# Mutating a helical minibinder against a Paenibacillus DUF2642 protein

A tryptophan on a β-strand was the most distinctive residue of this site, with hydrophobic strand residues on either side and a tyrosine-bearing helix nearby. The target was a DUF2642 domain-containing protein from Paenibacillus, and the 90-residue minibinder faced it with helices 1 and 3. Every structure and binding outcome here was computed, not measured.

Target sequence: MNSNQMFNYNVNQPFPHPPTSHHVVVHPVDPYVVETLKSMIGKYVVLETTRGRIDGCVVDSKPDHVILDVYGKKFFVRISEIVWIMPN

Starting binder: ENIFEIQILFLKSQEHRLKSYRRELKRRKKKSKYLERAIDRKRRKIRRLIKEMEKVSDSKEAKRLLFAFKRLARQTHRLFRALRRFLESN

Modelled complex:
């Protein structure tokens, strides 16, 4: 479920303004993708992202990004940019 | 134990996220029948692929399913981008 402050728009209308909310309800985190990546901590994965593919060992997965170790360097990949995940 | 365990979890996550977008499109005043049909079609394709992956038993079929997984994941990601653009513009 989304963060409720994004609105959720059962608010009463307080002013004579356009009736629709101007906000898009952003779906903040996909907990299944985060949980899938957490299950891979310490394991090698291949990710296709919008910027290309990256291979690395999963260090951690946070709600908005995953951290991979690639030859001793940490890479931060946004969850929203992941196209697919594969074990390596 | 299934060789596609991780891919099945990822597909389930995509299917649940499409369900959330489907609910959001239903709540909005501006509608898009095209996007609703695209979500419904992609959800059916995802569920069908999961069932095929759960039954896989030979290496040729596994190779075909992996190719199908990558293609479907790319198509679904493009649909997520279109959904975000539609909802942000409304």
């Amino acid at each position: 479920m989304n963060s409720n402050q994004m609105f959720n728009y059962n608010v009463n209308q307080p002013f004579p303004h356009p009736p629709t909310s101007h906000h898009v309800v952003v779906h903040p985190v996909d907990p299944y993708v985060v949980e899938t990546l957490k299950s891979m901590i310490g394991k090698y994965v291949v990710l296709e992202t919008t910027r290309g593919r990256i291979d690395g060992c999963v260090v951690d997965s946070k709600p908005d990004h995953v951290i991979l170790d690639v030859y001793g360097k940490k890479f931060f990949v946004r969850i929203s940019e992941i196209v697919w995940i594969m074990p390596n | 134990e299934n060789i596609f365990e991780i891919q099945i979890l990822f597909l389930k996550s995509q299917e649940h996220r499409l369900k959330s977008y489907r609910r959001e499109l239903k709540r909005r005043k501006k509608k898009s029948k095209y996007l609703e049909r695209a979500i419904d079609r992609k959800r059916r394709k995802i569920r069908r692929l999961i069932k095929e992956m759960e039954k896989v038993s030979d290496s040729k079929e596994a190779k075909r399913l992996l190719f199908a997984f990558k293609r479907l994941a790319r198509q679904t990601h493009r649909l997520f981008r279109a959904l975000r653009r539609f909802l942000e513009s409304n």

All mutations were in the binder. Each mutant was built from and compared with the parent sequence, meaning the best design up to that point.

## 1. Ile6Val, His16Phe, Arg28Phe and Ala73Ser

With these four mutations, the binder was predicted to rank above the starting design. On helix 1, His16 had touched only target Tyr32, whereas Phe16 also covered target Asp30 and Pro31. Val6 kept the contacts with target Met40 and Pro87, and Ser73 on helix 3 stayed against target Trp84. Phe28 gave up the arginine's faint contact with target Val24.

The broader packing of Phe16 was a plausible source of the gain, though no mutation was isolated. All four were carried forward as the new parent sequence.

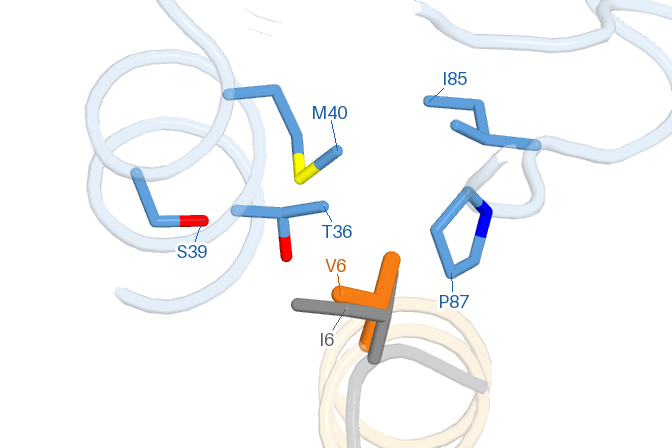
Ile6Val near target Met40, Ile85 and Pro87, with the old side chain in gray, the new one in orange and target residues in blue. These views use one predicted model apiece and draw its polar contacts as dashes; the description keeps to bonds found in a majority of the models.

## 2. Leu66Ile and Phe69Ala

Modelled in complex with the target, this helix 3 mutant seemed a weaker binder. Phe69 had rested against target Trp84, which alanine no longer reached, and Ile66 only grazed target Met86 where leucine had packed. Either loss of hydrophobic contact could have been responsible. Binder Gln7 gained a hydrogen bond to the backbone of target Ile85, apparently not enough to compensate. The parent sequence stayed.

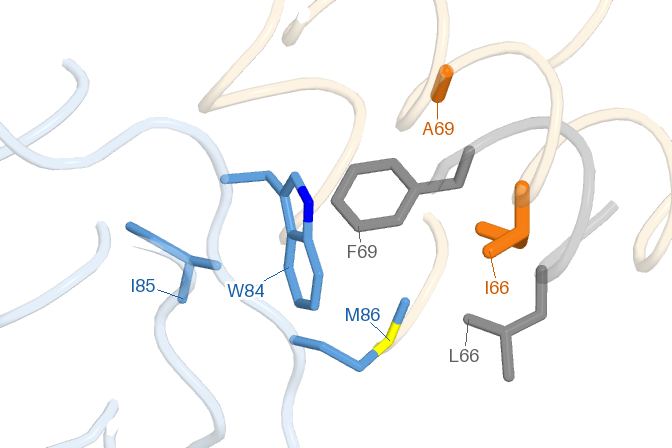
Leu66Ile and Phe69Ala beside target Trp84, Ile85 and Met86.

## 3. Arg17Lys and Lys70Ile

For this pair, predicted binding held about steady. Lys17 on helix 1 formed a salt bridge with target Asp30, which arginine had hardly touched. Ile70 removed a positive charge near target Arg53 and packed against target Trp84 and Met86. Both looked helpful, but binder Val6, Leu9 and Ser13 lost contacts, perhaps cancelling the benefit. Neither mutation was kept.

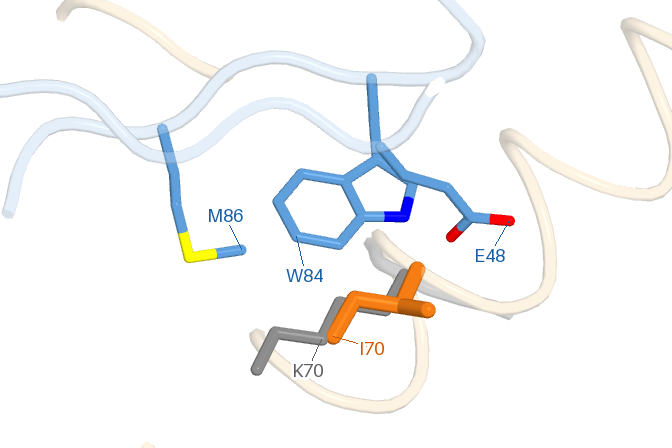
Lys70Ile with target Glu48, Trp84 and Met86.

## 4. Lys12Arg, Glu24Lys, Leu66Glu and Lys70Arg

Introduced together, these mutations compromised the predicted affinity. Lys24 lost the hydrogen bond that glutamate had made to target His27, and Glu66 put a carboxylate against target Met86, probably a poor partner for a hydrophobic side chain. Arg12 still lay against target Tyr32, while Arg70 kept both the contact with target Trp84 and the like charge near target Arg53. Positions 24 and 66 were the likelier culprits, and the set was dropped.

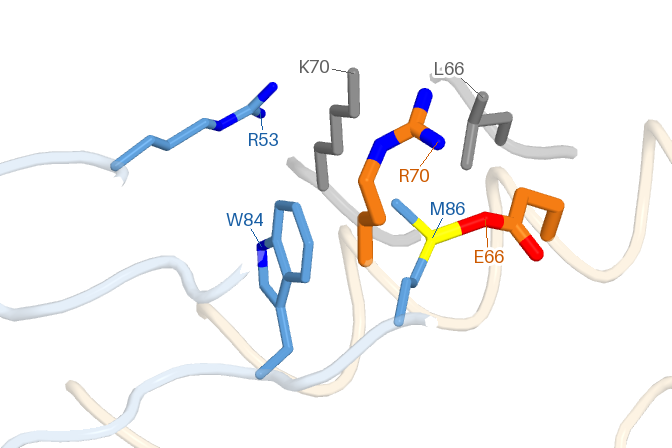
Lys70Arg and Leu66Glu near target Arg53, Trp84 and Met86.

## 5. Phe80Leu and Arg84Glu

With these mutations, the modelled binder appeared to hold the target about as tightly. Neither helix 3 position made consistent contact before or after, which fitted the result. Elsewhere, binder Arg17 gained a salt bridge to target Asp30 and binder Lys70 no longer sat close to target Arg53, without evident benefit. The parent sequence was retained.

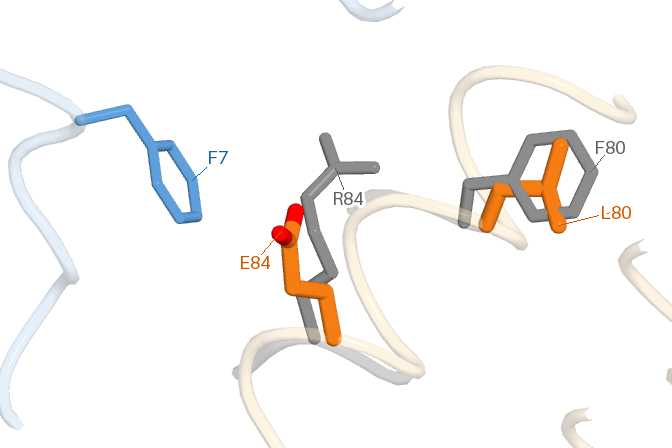
Arg84Glu and Phe80Leu with target Phe7, the old binder laid onto the new pose.

## 6. Leu9Ile, Phe10Leu, Phe16Tyr and Leu66Met

Next came these four substitutions, which badly hurt predicted binding and were discarded. No reliable complex emerged, so only the old contacts offered clues. Binder Phe10 had spanned target Ile82 through Ile85, a stretch that a smaller leucine might cover poorly. However, Leu9 (against target Glu35 and Thr36), Phe16 and Leu66 were all interface residues too, so blame could not be assigned.

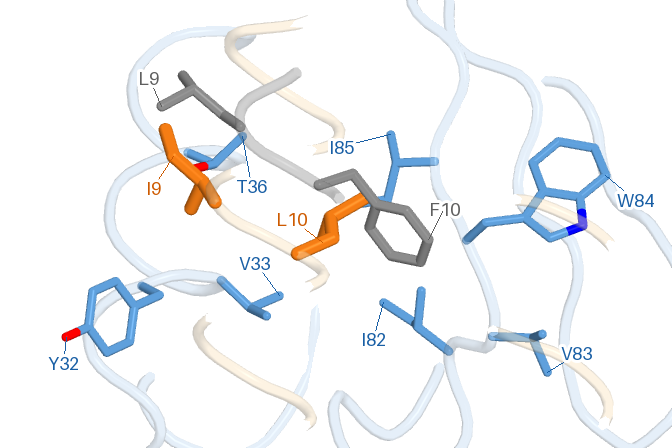
Phe10Leu and Leu9Ile near target Tyr32, Thr36, Val83 and Trp84.

## 7. Ser73Gly

With Ser73Gly, the binder likely ranked alongside the parent sequence in predicted binding. Serine had touched target Trp84, while glycine only brushed target Val83, and binder Arg74 lost its packing against target Glu48. The serine side chain therefore seemed to contribute little. With nothing gained, serine stayed.

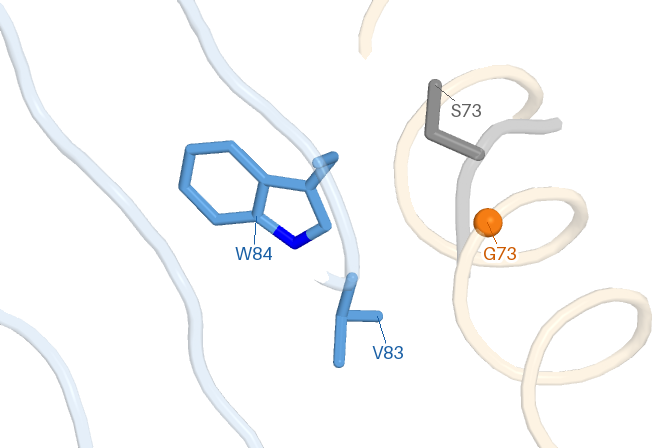
Ser73Gly next to target Val83 and Trp84.

## 8. Phe16Lys, Ser73Val, His77Glu and Arg84Phe

In the model, this mutant seemed a far weaker binder, with no dependable placement on the target. Lys16 removed the ring that had covered target Asp30 to Tyr32. Glu77 brought a negative charge to where histidine had met target Thr50, Glu81 and Val83, and Val73 added branching beside target Trp84. Any of these might have done the damage, while binder position 84 had made no lasting contact. None was kept.

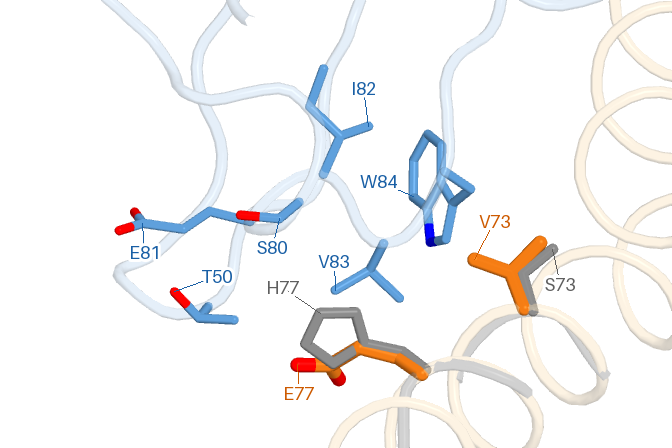
His77Glu and Ser73Val near target Thr50, Glu81, Val83 and Trp84, the variant laid onto the earlier design's pose.

## 9. Val6Met

For Val6Met, predicted binding was lower. Methionine kept valine's contacts with target Met40 and Pro87 and also reached target Ile85 and Met86, while binder Leu9 lost target Glu35. Touching more residues did not make a better design, and the contacts alone did not explain why. Possibly a long, flexible side chain fitted less well than a compact one. Valine was retained.

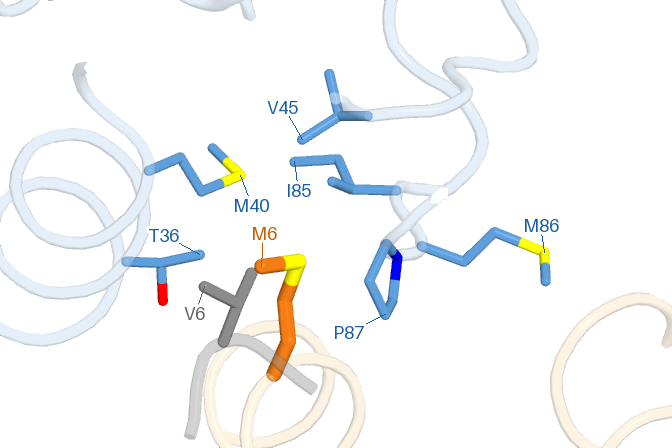
Val6Met among target Met40, Ile85, Met86 and Pro87.

## 10. Phe10Met, Phe16Tyr, Leu66Thr and Lys70Ala

Introduced into the binder, this set severely compromised the predicted affinity and left no trustworthy pose. It removed the Phe10 ring from the target strand, shortened the side chains that had met target Met86 and Trp84, and added a hydroxyl at position 16. Like mutant 6, it combined loss of Phe10 with Phe16Tyr, so their effects could not be separated. The parent sequence stood.

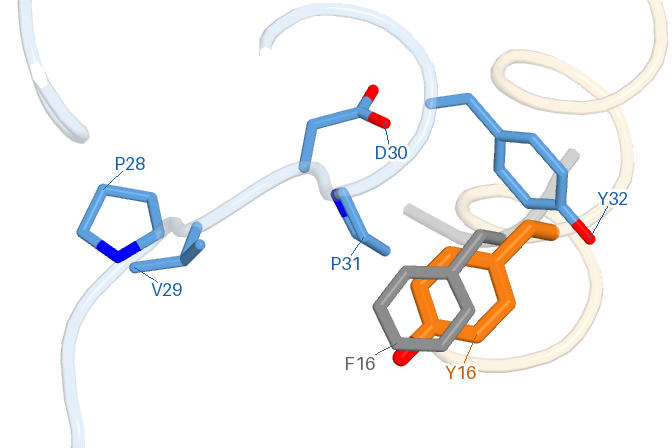
Phe16Tyr beside target Pro28, Asp30, Pro31 and Tyr32.

## 11. Ser13Lys

With Ser13Lys, the binder was predicted to bind much less tightly, and no convincing complex formed. This helix 1 serine had hydrogen-bonded to target Asp30 while tucked against target Tyr32 and Val33. Lysine might seem a natural partner for aspartate, but there was probably no room for its long side chain. It was not kept.

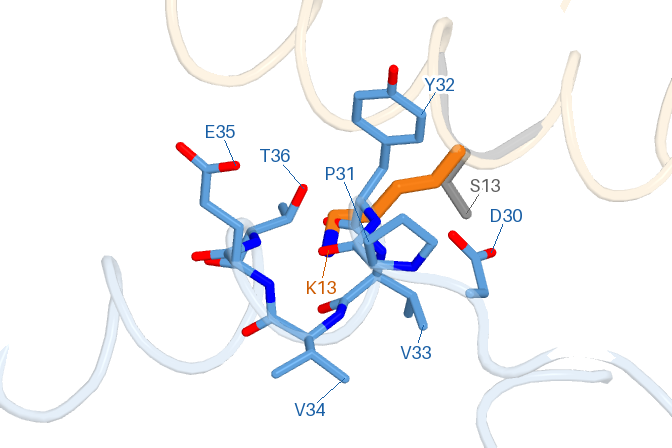
Ser13Lys near target Asp30, Tyr32 and Val33, the variant laid onto the earlier design's pose.

## 12. Ser13Tyr

Then there was Ser13Tyr, which greatly hurt predicted binding and likewise gave no reliable pose. Tyrosine retained a hydroxyl, but at the far end of a bulky ring, where it could hardly reproduce serine's bond to target Asp30. Two chemically different single mutations now suggested a tight space at this position. Serine stayed.

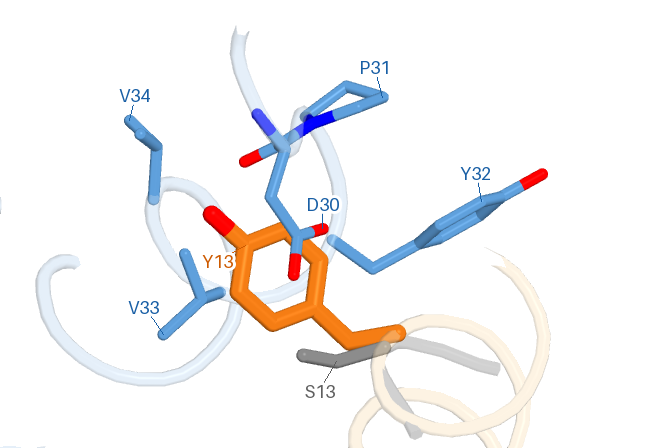
Ser13Tyr near target Asp30, Tyr32 and Val33, the variant laid onto the earlier design's pose.

## 13. Phe16His and Phe69Ile

With this pair, the binder was expected to rank below the parent sequence. Restoring His16 shrank that position's footprint to target Tyr32 alone, losing target Asp30 and Pro31. Ile69 touched target Met86 instead of Trp84. The result fitted a preference for phenylalanine over these replacements, without showing which mattered more. Both were dropped.

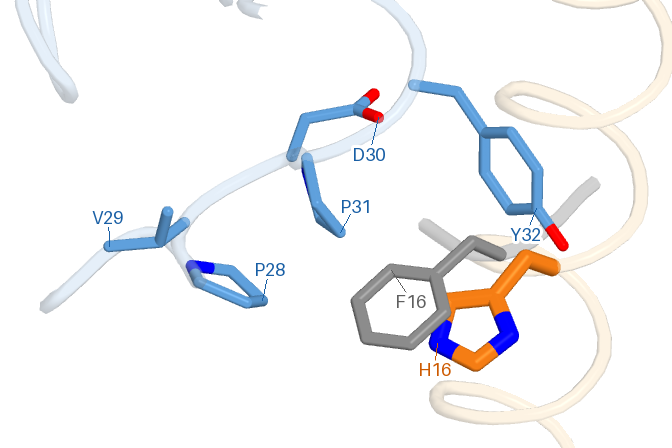
Phe16His beside target Asp30, Pro31 and Tyr32.

## 14. Phe69Tyr

The Phe69Tyr mutant, modelled with the target, seemed a far stronger binder. Tyrosine preserved the ring contact with target Trp84, added packing against target Ile85 and hydrogen-bonded to that residue's backbone. Binder Lys70 also no longer lay close to target Arg53.

An exposed strand can offer backbone groups with no partner, and the new hydroxyl probably satisfied one without sacrificing aromatic packing. As a lone mutation, Phe69Tyr could take the credit, and this mutant became the parent sequence.

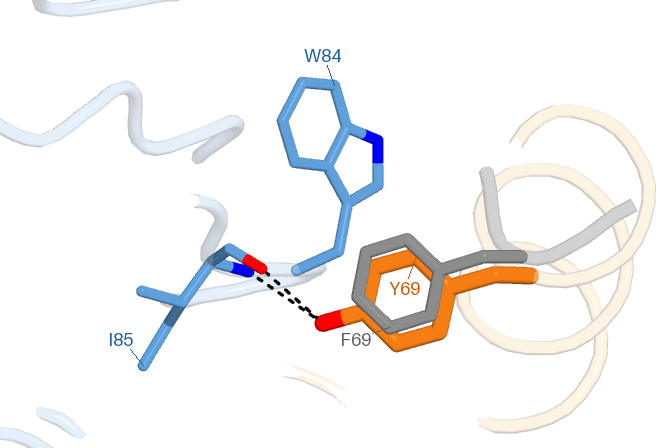
Phe69Tyr against target Trp84 and Ile85.

## 15. Gln7Ile, Ser13Val, Phe16Ile and Ser73Leu

For these four mutations, computed binding was much lower, and the binder shifted on the target. Val13 packed against target Val29, Tyr32 and Val33 but could not hydrogen-bond to Asp30. Ile16 retained only target Tyr32 from phenylalanine's broad patch, and Ile7 scarcely reached target Met86, where glutamine had packed. Leu73 touched target Val83 as well as Trp84. Extra bulk at 13 and 73 may have displaced the helices. The set was discarded.

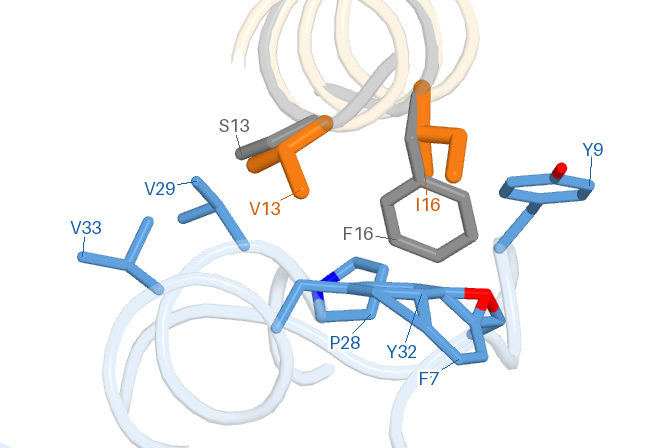
Phe16Ile and Ser13Val near target Pro28, Val29, Tyr32 and Val33, the old binder laid onto the new pose.

## 16. Ser13Phe, Tyr69Leu, Lys70His and Glu88Tyr

Introduced together, these mutations sharply reduced the predicted affinity, leaving no credible complex. Phe13 put a large ring in the serine's place, and Leu69 lacked both the ring that had met target Trp84 and the hydroxyl for the Ile85 backbone. Either could have sufficed. Binder Lys70 had also touched target Trp84, whereas Glu88 had no regular partner. Nothing was carried forward.

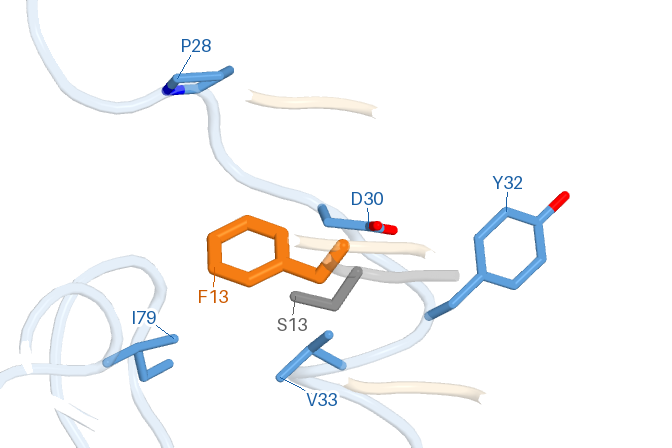
Ser13Phe near target Asp30, Tyr32 and Val33.

## 17. Phe10Ile, Tyr21Asn, Leu66Val and Ser73Val

With this set, the binder appeared far weaker in the prediction and could not be placed reliably. Smaller residues replaced Phe10 on the target strand, Tyr21 against target His27 and Leu66 against target Met86, while Val73 added bulk beside target Trp84. Every mutant lacking Phe10 had now fared very badly, although each also altered Leu66 and other positions. The parent sequence was unchanged.

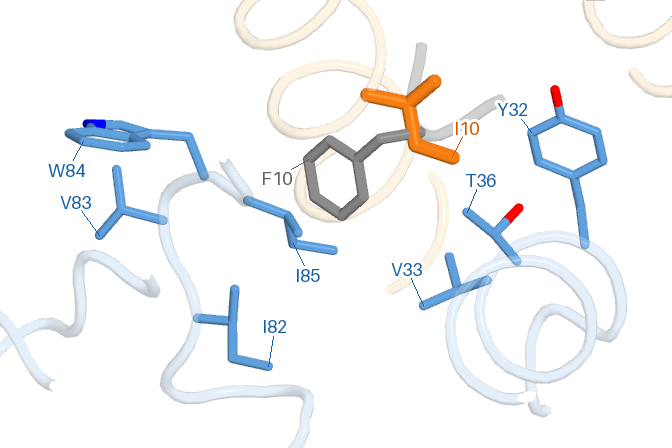
Phe10Ile near target Val33, Ile82, Val83, Trp84 and Ile85.

## 18. Leu9Gln and Arg84Glu

Now for Leu9Gln with Arg84Glu, which helped predicted binding. Gln9 packed against target Thr36 as leucine had, and Glu84 remained without a steady partner. Nearby, binder Val6 gained target Ile85 and Phe10 regained target Val33, although Lys70 was again near target Arg53.

Arg84Glu had been part of a neutral pair in mutant 5, hinting that Gln9 mattered more, perhaps by letting helix 1 settle closer. The contacts at the mutated positions did not explain the gain. Both mutations were kept.

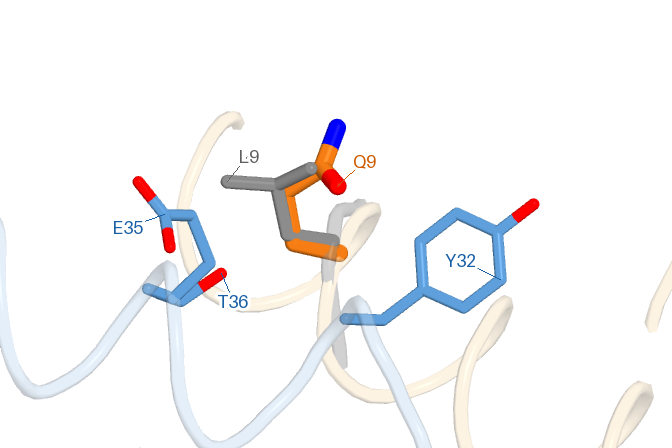
Leu9Gln near target Tyr32, Glu35 and Thr36.

## What the predictions favored at this site

Mutant 18 was the best design overall, with a confidently modelled interface and far better predicted binding than the start. It carried Ile6Val, Leu9Gln, His16Phe, Arg28Phe, Phe69Tyr, Ala73Ser and Arg84Glu.

Final binder: ENIFEVQIQFLKSQEFRLKSYRRELKRFKKKSKYLERAIDRKRRKIRRLIKEMEKVSDSKEAKRLLFAYKRLSRQTHRLFRALERFLESN

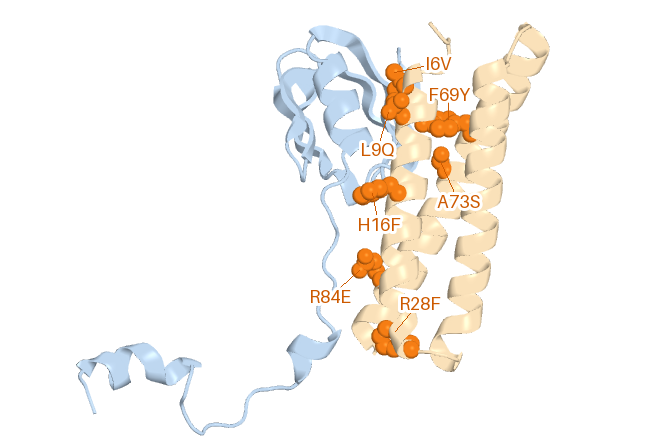
The final complex, with the target in pale blue, the binder in pale orange and side chains that differ from the start as orange spheres.

Along the target strand, the predictions most clearly favored tyrosine at binder position 69, packing against target Trp84 and hydrogen-bonding to the Ile85 backbone. Phe10 over target Ile82 to Ile85 and Leu66 against target Met86 also looked worth keeping, though neither was changed alone. Binder Arg74, salt-bridged to target Glu48, and His77, against target Thr50 and Val83, extended that face, but their individual value was untested.

Around target Asp30 and Tyr32, the models favored a small hydrogen-bonding serine at binder position 13 and a broadly packing phenylalanine at 16. Position 6 preferred compact valine to methionine, and position 9 accepted a polar glutamine. Small residues suited position 73, where valine and leucine appeared only in much poorer combinations.

The predictions argued against enlarging Ser13, giving up the aromatic rings at 10, 16 and 69, or assuming that an extra contact or salt bridge would make a better binder.